Scientist: A phenylalanine on a loop stands out in this mostly helical site. The target is an anti-sigma factor antagonist from Halanaerobiales, possibly just one domain of it: MINEPLKISLEANKAVIKFEGEVNFENSNQLKEKVKAELITNEEVDVLIIDLAQVSYLDSSGVGLLLSLFKFMQKRDGSLKVVNPNAKLKRVFDVTKMREIIPVFTDLDKALAES

The starting design is a 94-residue minibinder: SNNMSDEEKILEIQIKALIVGLENLKQSLEDFPDHPKAQEVLKNLIKIEGKLAEKVMSKIDPDKPFDKDKFIKALENGDIDAIDKLLDKIKKYQ

Co-folded model of the target and the binder:
């Protein structure tokens, strides 16, 4: 369980949502629903950025969460980007080939600048 | 042995992870029937969940070996019902 409310930053058509701690089978469904709820109330957002700087661990359930968010953004003609994964998360993304569909950036400024 | 409780705890974690993983995989397969790049991600998730399923099923149903390769092939061919059948077996164990 994430210990704090979902941290969201909104600027024009972009939303930055920061995840913290672990993203695993125990919390992935809650995170998914929280993010979707924010997007439903912010219909102008067509670029979603998930900031993983404070995420220590992410497993296949976390990849499934990101795919679900990718689908959600696709349905509203938007995009999903991911920023700041640590080495463990990068390995999960490499094994699953998630980067084939979800762009991964090394810092937030680059994710915000592109498109 | 003195570590049986720890082994049972590990198995319970693996079972819960497998159930959530399979449910998420089913949803993703339904969400992306015709997206080539998403299908590549799904193929890899299918393999990950198939490996975990093999490990779990060897513990909870040791007399009936889980055919990982058949499960993976079924899902890659769009037989999503294979997920429901496996979930049903796992949930009956609990």
């Amino acid at each position: 369980m994430i210990n704090e409310p979902l941290k969201i930053s909104l600027e024009a058509n972009k939303a930055v949502i920061k995840f913290e701690g672990e993203v695993n089978f125990e919390n992935s469904n809650q995170l998914k629903e929280k993010v979707k709820a924010e997007l439903i109330t912010n219909e102008e957002v067509d670029v979603l950025i998930i900031d993983l700087a404070q995420v220590s661990y992410l497993d296949s359930s976390g990849v499934g969460l990101l795919l679900s968010l990718f689908k959600f953004m696709q349905k509203r003609d938007g995009s999903l980007k991911v920023v700041n994964p640590n080495a463990k998360l990068k390995r999960v993304f490499d094994v699953t080939k998630m980067r084939e569909i979800i762009p991964v950036f090394t810092d937030l400024d680059k994710a915000l600048a592109e498109s | 042995s003195n570590n049986m409780s720890d082994e049972e705890k590990i198995l319970e974690i693996q079972i819960k992870a497998l159930i959530v993983g399979l449910e998420n995989l089913k949803q993703s397969l339904e969400d992306f029937p015709d997206h080539p790049k998403a299908q590549e991600v799904l193929k890899n998730l299918i393999k990950i969940e198939g490996k975990l399923a093999e490990k779990v099923m060897s513990k909870i149903d040791p007399d009936k070996p889980f055919d990982k390769d058949k499960f993976i092939k079924a899902l890659e061919n769009g037989d999503i019902d294979a997920i429901d059948k496996l979930l049903d077996k796992i949930k009956k164990y609990q």

Colleague: That phenylalanine is the target's F25, cradled by the binder's I13, K16, A17 and V20. All the structures and binding outcomes we discuss are computed, not measured. Each design is compared with the parent sequence, meaning the best so far, and every swap is in the binder.

Scientist: E49, on helix 2, hydrogen-bonds to the target's S60. Any binding benefit from E49F?

Colleague: No predicted benefit and no harm, so the parent sequence stays. The ring rests against S60, and binder N24 gains a hydrogen bond to target N29. The glutamate's bond appears replaceable.

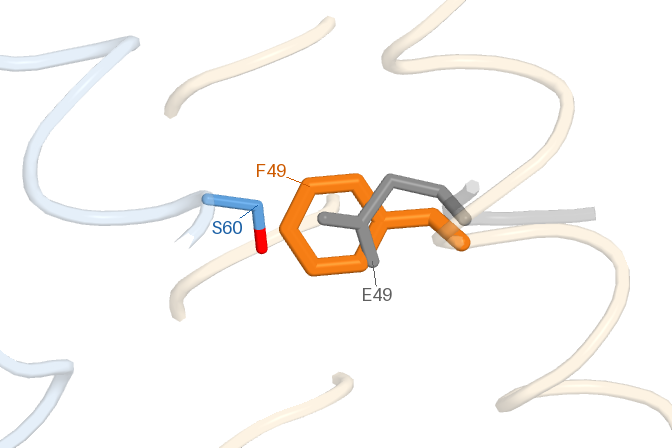
E49F beside target S60, with the old side chain gray, the new one orange and target residues blue. These views use one predicted model apiece and draw its polar contacts as dashes; the discussion ignores those that don't recur across predictions.

Scientist: G21 on helix 1 has no steady target contact, and E40 on helix 2 grazes target T96. What's your best estimate for G21E with E40D?

Colleague: Binding weakens, by this estimate. No reliable bound arrangement emerges, so contacts can't tell us which swap is responsible.

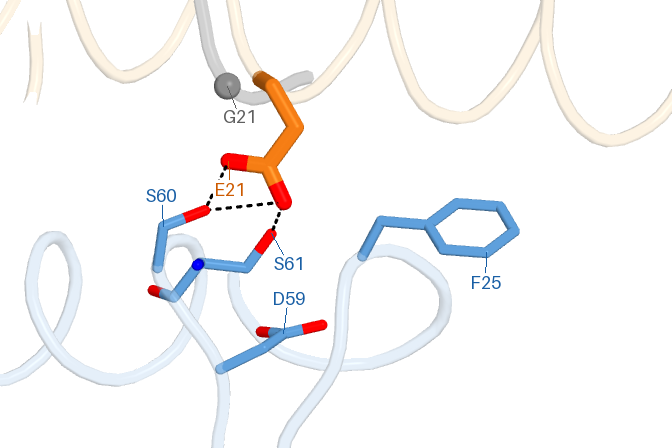
G21E with target F25, D59, S60 and S61.

Scientist: L42, also on helix 2, brushes target L67. Describe how a design with E40K and L42F binds compared with the parent sequence.

Colleague: It's predicted to bind far more weakly, and its placement is uncertain. The reversed charge or the bulkier ring could be at fault.

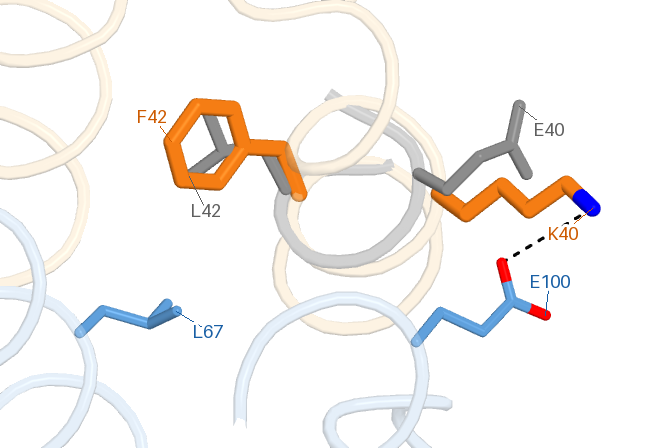
E40K and L42F with target L67 and E100.

Scientist: I48 on helix 2 lightly touches target S60 and T96. Does pairing I48N with E40K improve binding?

Colleague: No, predicted binding is worse, with no dependable structure to inspect. E40K has now featured in two losses, but never alone, so its share is unclear.

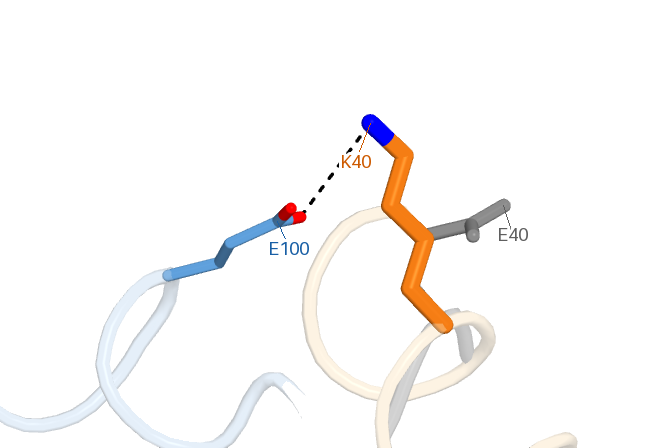
E40K with target E100.

Scientist: The binder's S28, on helix 1, just reaches target L67. Any benefit from S28F?

Colleague: None. It's a large predicted liability. The complex is unresolved, but I'd infer that an aromatic ring is too big for the space against the target's helix.

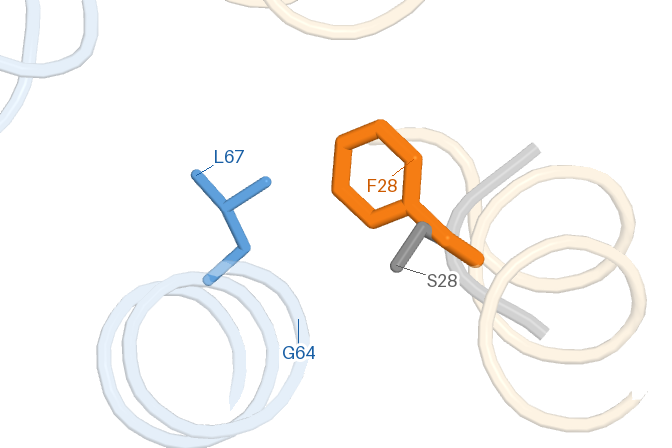
S28F with target G64 and L67.

Scientist: Back to I48 and its light contact with target S60 and T96. Would I48E strengthen, weaken or preserve binding?

Colleague: Weaken it, by this estimate. There's no trustworthy placement, though a charge here may lose contact with water without finding a partner to compensate.

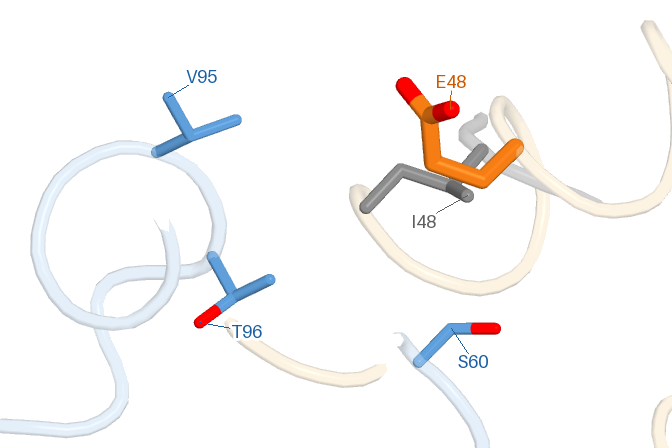
I48E with target S60, V95 and T96.

Scientist: The binder's loop residue F32 lies against target L67, F70 and K71, while K37 on helix 2 leans on target I101. How does F32L with K37L compare?

Colleague: It's expected to bind more weakly than the parent sequence, and where it sits is unclear. Both leucines have less reach than the residues they replace, which might cost packing at either spot.

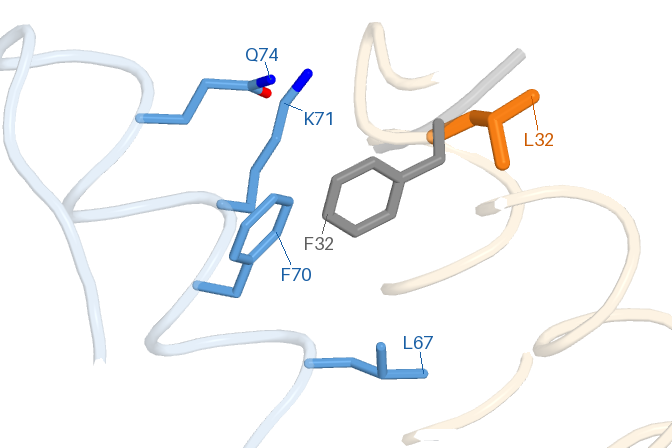
F32L with target L67, F70, K71 and Q74.

Scientist: N44 on helix 2 sits against target T96 and hydrogen-bonds to its backbone. Does N44T make the binder bind better?

Colleague: Yes, predicted binding goes up, and this becomes the parent sequence. Threonine gives up the hydrogen bond but stays against T96. Binder E40 gains a salt bridge to target K97, and binder I48 settles onto target S60. The compact side chain may let the whole helix seat better.

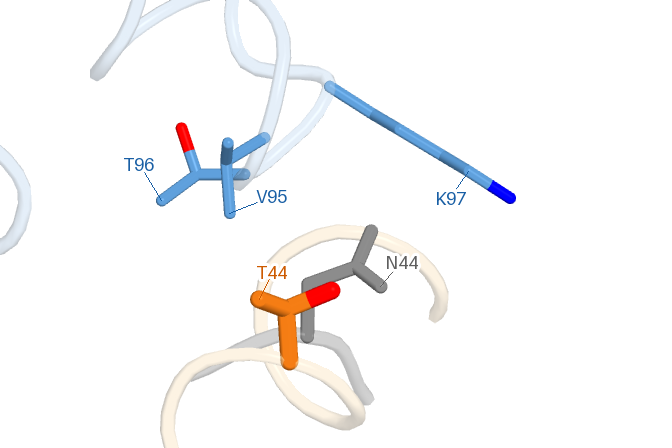
N44T with target V95, T96 and K97.

Scientist: On helix 1, V20 touches target F25, while D31 rests on target K71 and shares a backbone hydrogen bond with it. Any benefit from V20I with D31Q?

Colleague: None. The pair is a major predicted liability and yields no convincing complex. Crowding near F25 or losing a negative charge near K71 might explain it.

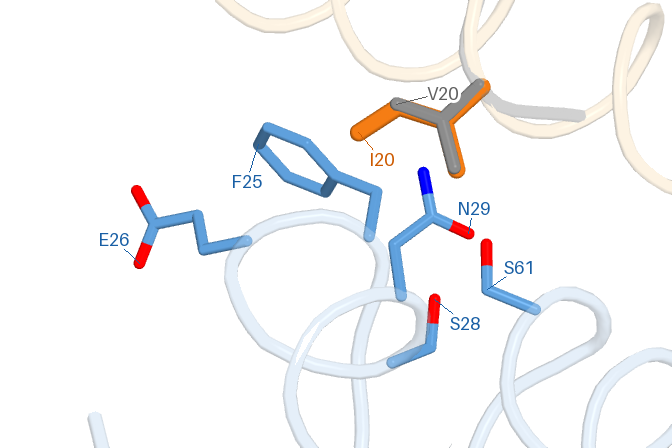
V20I, laid onto the earlier design's pose, with target F25, E26, S28, N29 and S61.

Scientist: Binder S28 now skims target G64 and L67, and T44 contacts target T96. Your estimate for S28I with T44Y?

Colleague: Binding weakens greatly, by this estimate. I have no reliable contacts to go on, but both swaps add bulk where space may be limited.

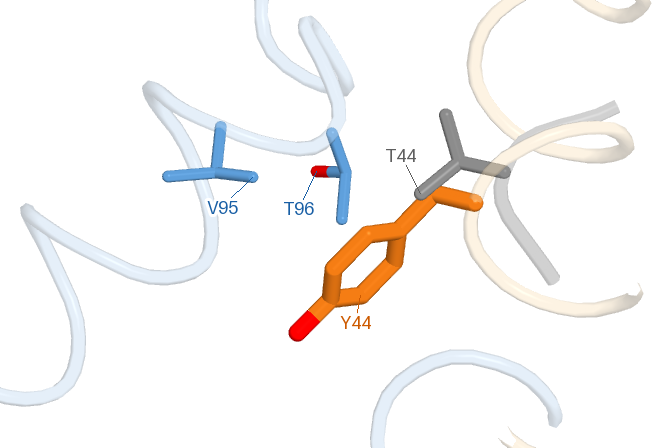
T44Y with target V95 and T96.

Scientist: L45 on helix 2 nestles against target S60 and V63. How does the L45S design compare?

Colleague: It's predicted to bind far more weakly than the parent sequence, with no settled position on the target. Small, polar serine presumably leaves bare the hydrophobic surface that leucine covers.

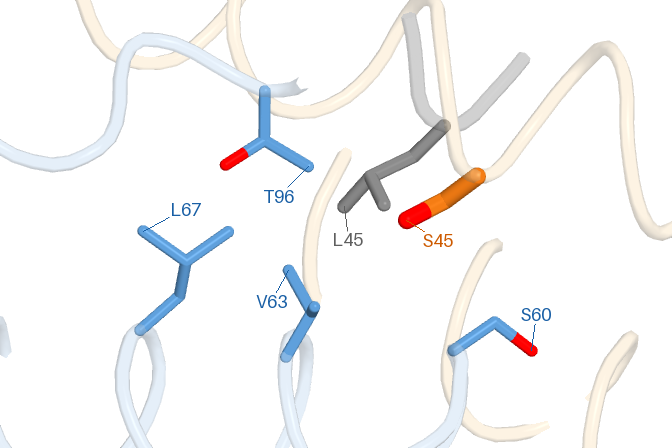
L45S with target S60, V63, L67 and T96.

Scientist: E12 on helix 1 makes no lasting target contact, and binder S28 still skims target G64 and L67. Do E12Q and S28N improve binding?

Colleague: Yes, predicted binding rises, and both join the parent sequence. N28 hydrogen-bonds to the target's G64 backbone and to S68, and both it and binder L42 pack against target L67. An amide seems long enough to reach those polar partners without crowding. That points to S28N, though the pairing doesn't isolate it.

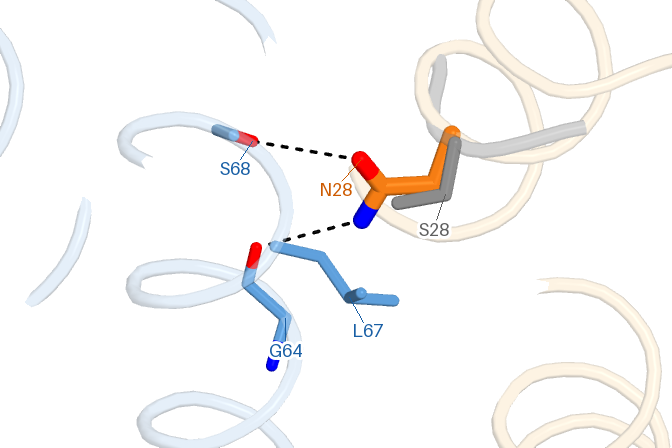
S28N with target G64, L67 and S68.

Scientist: N24 on helix 1 grazes the target's S28, N29 and K32, and L42 now lies on target L67. Any benefit from N24Q with L42D?

Colleague: None. They're a severe predicted liability. Q24 hydrogen-bonds to target S28, N29 and the S61 backbone, and D42 forms a salt bridge with target K71. But binder F32 comes off target L67 and F70, and binder L45 off target S60. The added polar contacts apparently can't repay the lost packing.

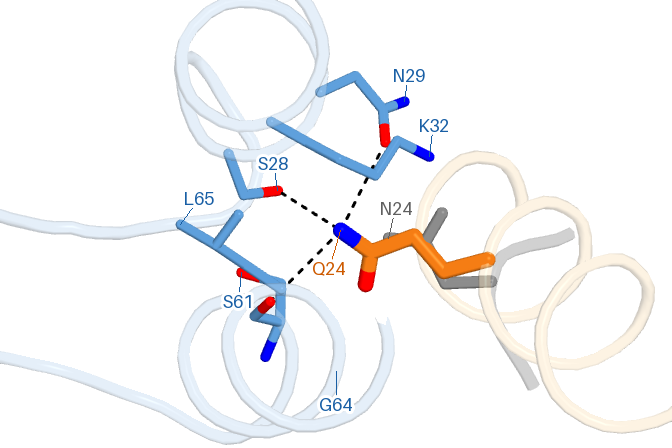
N24Q with target S28, N29, K32 and S61 among its neighbors.

Scientist: Neither I10 on helix 1 nor I90 on helix 4 steadily touches the target. Would I10A with I90V strengthen, weaken or preserve binding?

Colleague: Strengthen it, by this estimate, so both carry forward. Neither new residue has a steady target contact either, and the interface doesn't explain the gain.

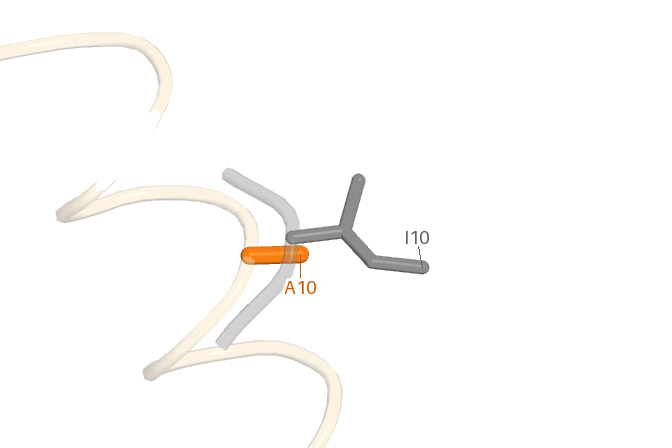
I10A, with no target residue close enough to be drawn.

Scientist: S5 sits in a binder loop without regular target contact, and F32 covers target L67, F70 and K71. How does S5T with F32L compare?

Colleague: Its modelled binding is weaker than the parent sequence's. T5 still has no steady contact. L32 makes a backbone hydrogen bond with K71 but loses the ring's packing, and binder N28 loses its hold on target L67 and S68. Some contacts form elsewhere, yet both designs containing F32L fare worse, suggesting that the ring matters, although neither tests it alone.

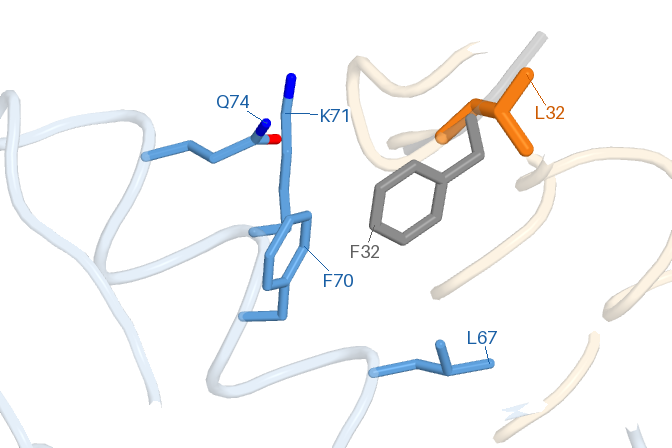
F32L with target L67, F70, K71 and Q74.

Scientist: A17 on helix 1 meets target F25, and I48 rests on target S60. Does A17F with I48S bind better?

Colleague: No, predicted binding is much worse. F17 still contacts F25, but binder I13 and K16 no longer do, as though the new ring displaces them. S48 trades packing for a hydrogen bond to S60. Either change could contribute.

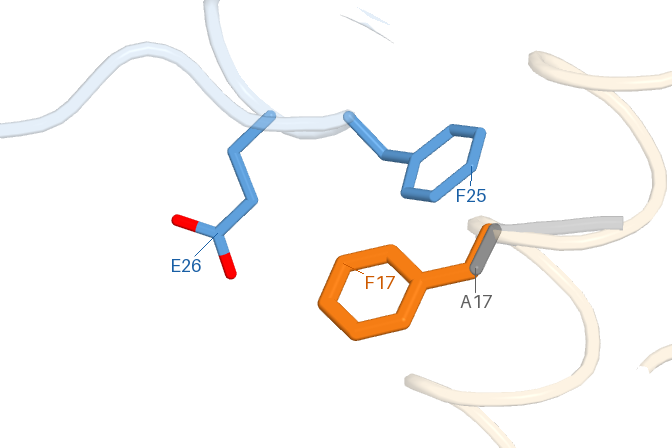
A17F with target F25 and E26.

Scientist: Binder D31 has its packing and backbone hydrogen bond with target K71, and L42 sits against target L67. Any benefit from D31E with L42N?

Colleague: None. The predicted cost is large. E31 only brushes target S68, and N42 hardly reaches L67. Binder N28 loses its bond to S68, while binder E40 comes close to the like-charged target E100. The interface may have shifted into a poorer fit.

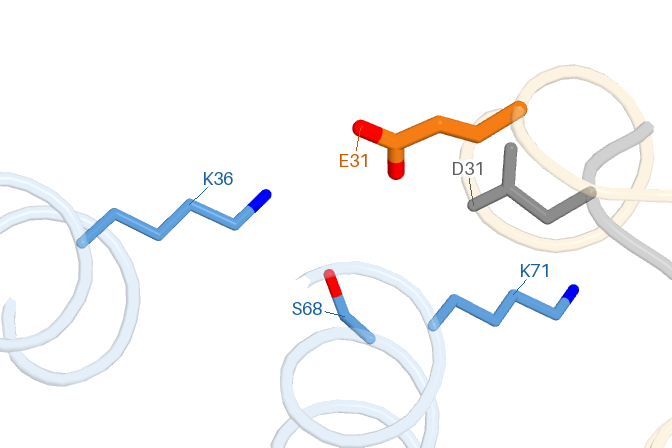
D31E with target K36, S68 and K71.

Scientist: V41 on helix 2 is tucked against target L67 and T96. What's your estimate for V41T?

Colleague: Binding weakens, by this estimate. Threonine keeps both contacts and adds hydrogen bonds to the target backbone at T96 and K97, but binder K37 leaves target I101. The two side chains are similar in shape, so burying a hydroxyl may cost more than those bonds return.

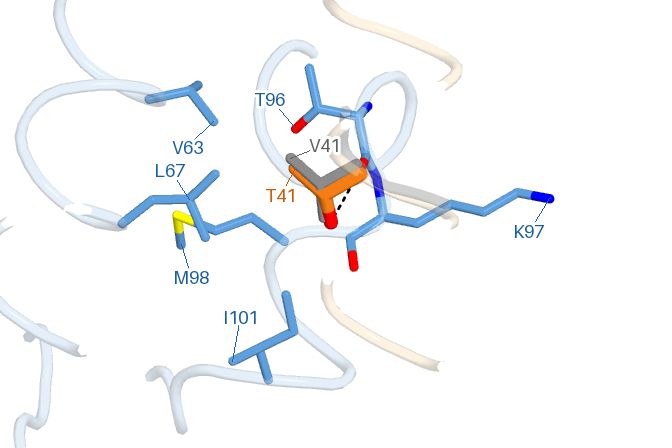
V41T with target V63, L67, T96, K97, M98 and I101.

Scientist: Which design comes out best overall?

Colleague: The one carrying I10A, E12Q, S28N, N44T and I90V. It's predicted to bind far better than the starting design, with a confidently modelled interface: SNNMSDEEKALQIQIKALIVGLENLKQNLEDFPDHPKAQEVLKTLIKIEGKLAEKVMSKIDPDKPFDKDKFIKALENGDIDAIDKLLDKVKKYQ

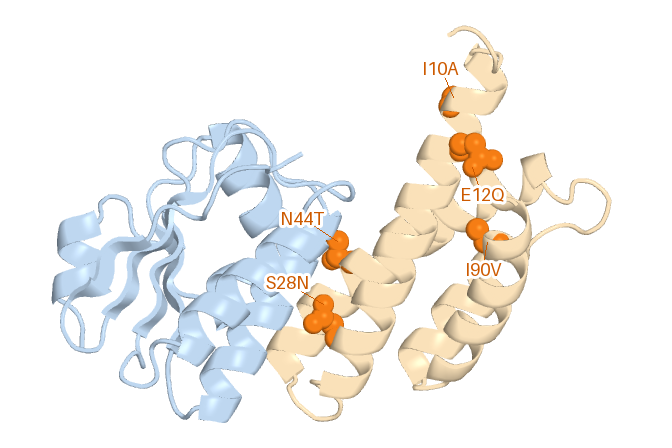
The whole final complex, with the target pale blue, the binder pale orange and side chains that differ from the start as orange spheres.

Scientist: So what does this target want from a binder?

Colleague: The predictions favor close nonpolar packing. Binder I13, K16, a small A17 and V20 surround target F25, and an aromatic ring at binder position 32 covers target L67, F70 and K71. Along helix 2, aliphatic V41, L42, L45 and I48 meet the target surface formed by S60, V63, L67 and T96. Single swaps support keeping positions 41, 45 and 48 nonpolar, while the case for the others rests on contacts and paired swaps.

They also favor a few well-fitted polar residues: asparagine at binder position 28 for target G64 and S68, and compact threonine at 44 against target V95 and T96. Binder N24, D31 and E40 pair with target N29, K71 and K97, respectively.

They argue against a ring at binder position 28 and, less certainly, at 17, 42 or 44. They also discourage giving up packing for extra hydrogen bonds or salt bridges, since several designs gain such contacts and still lose predicted affinity.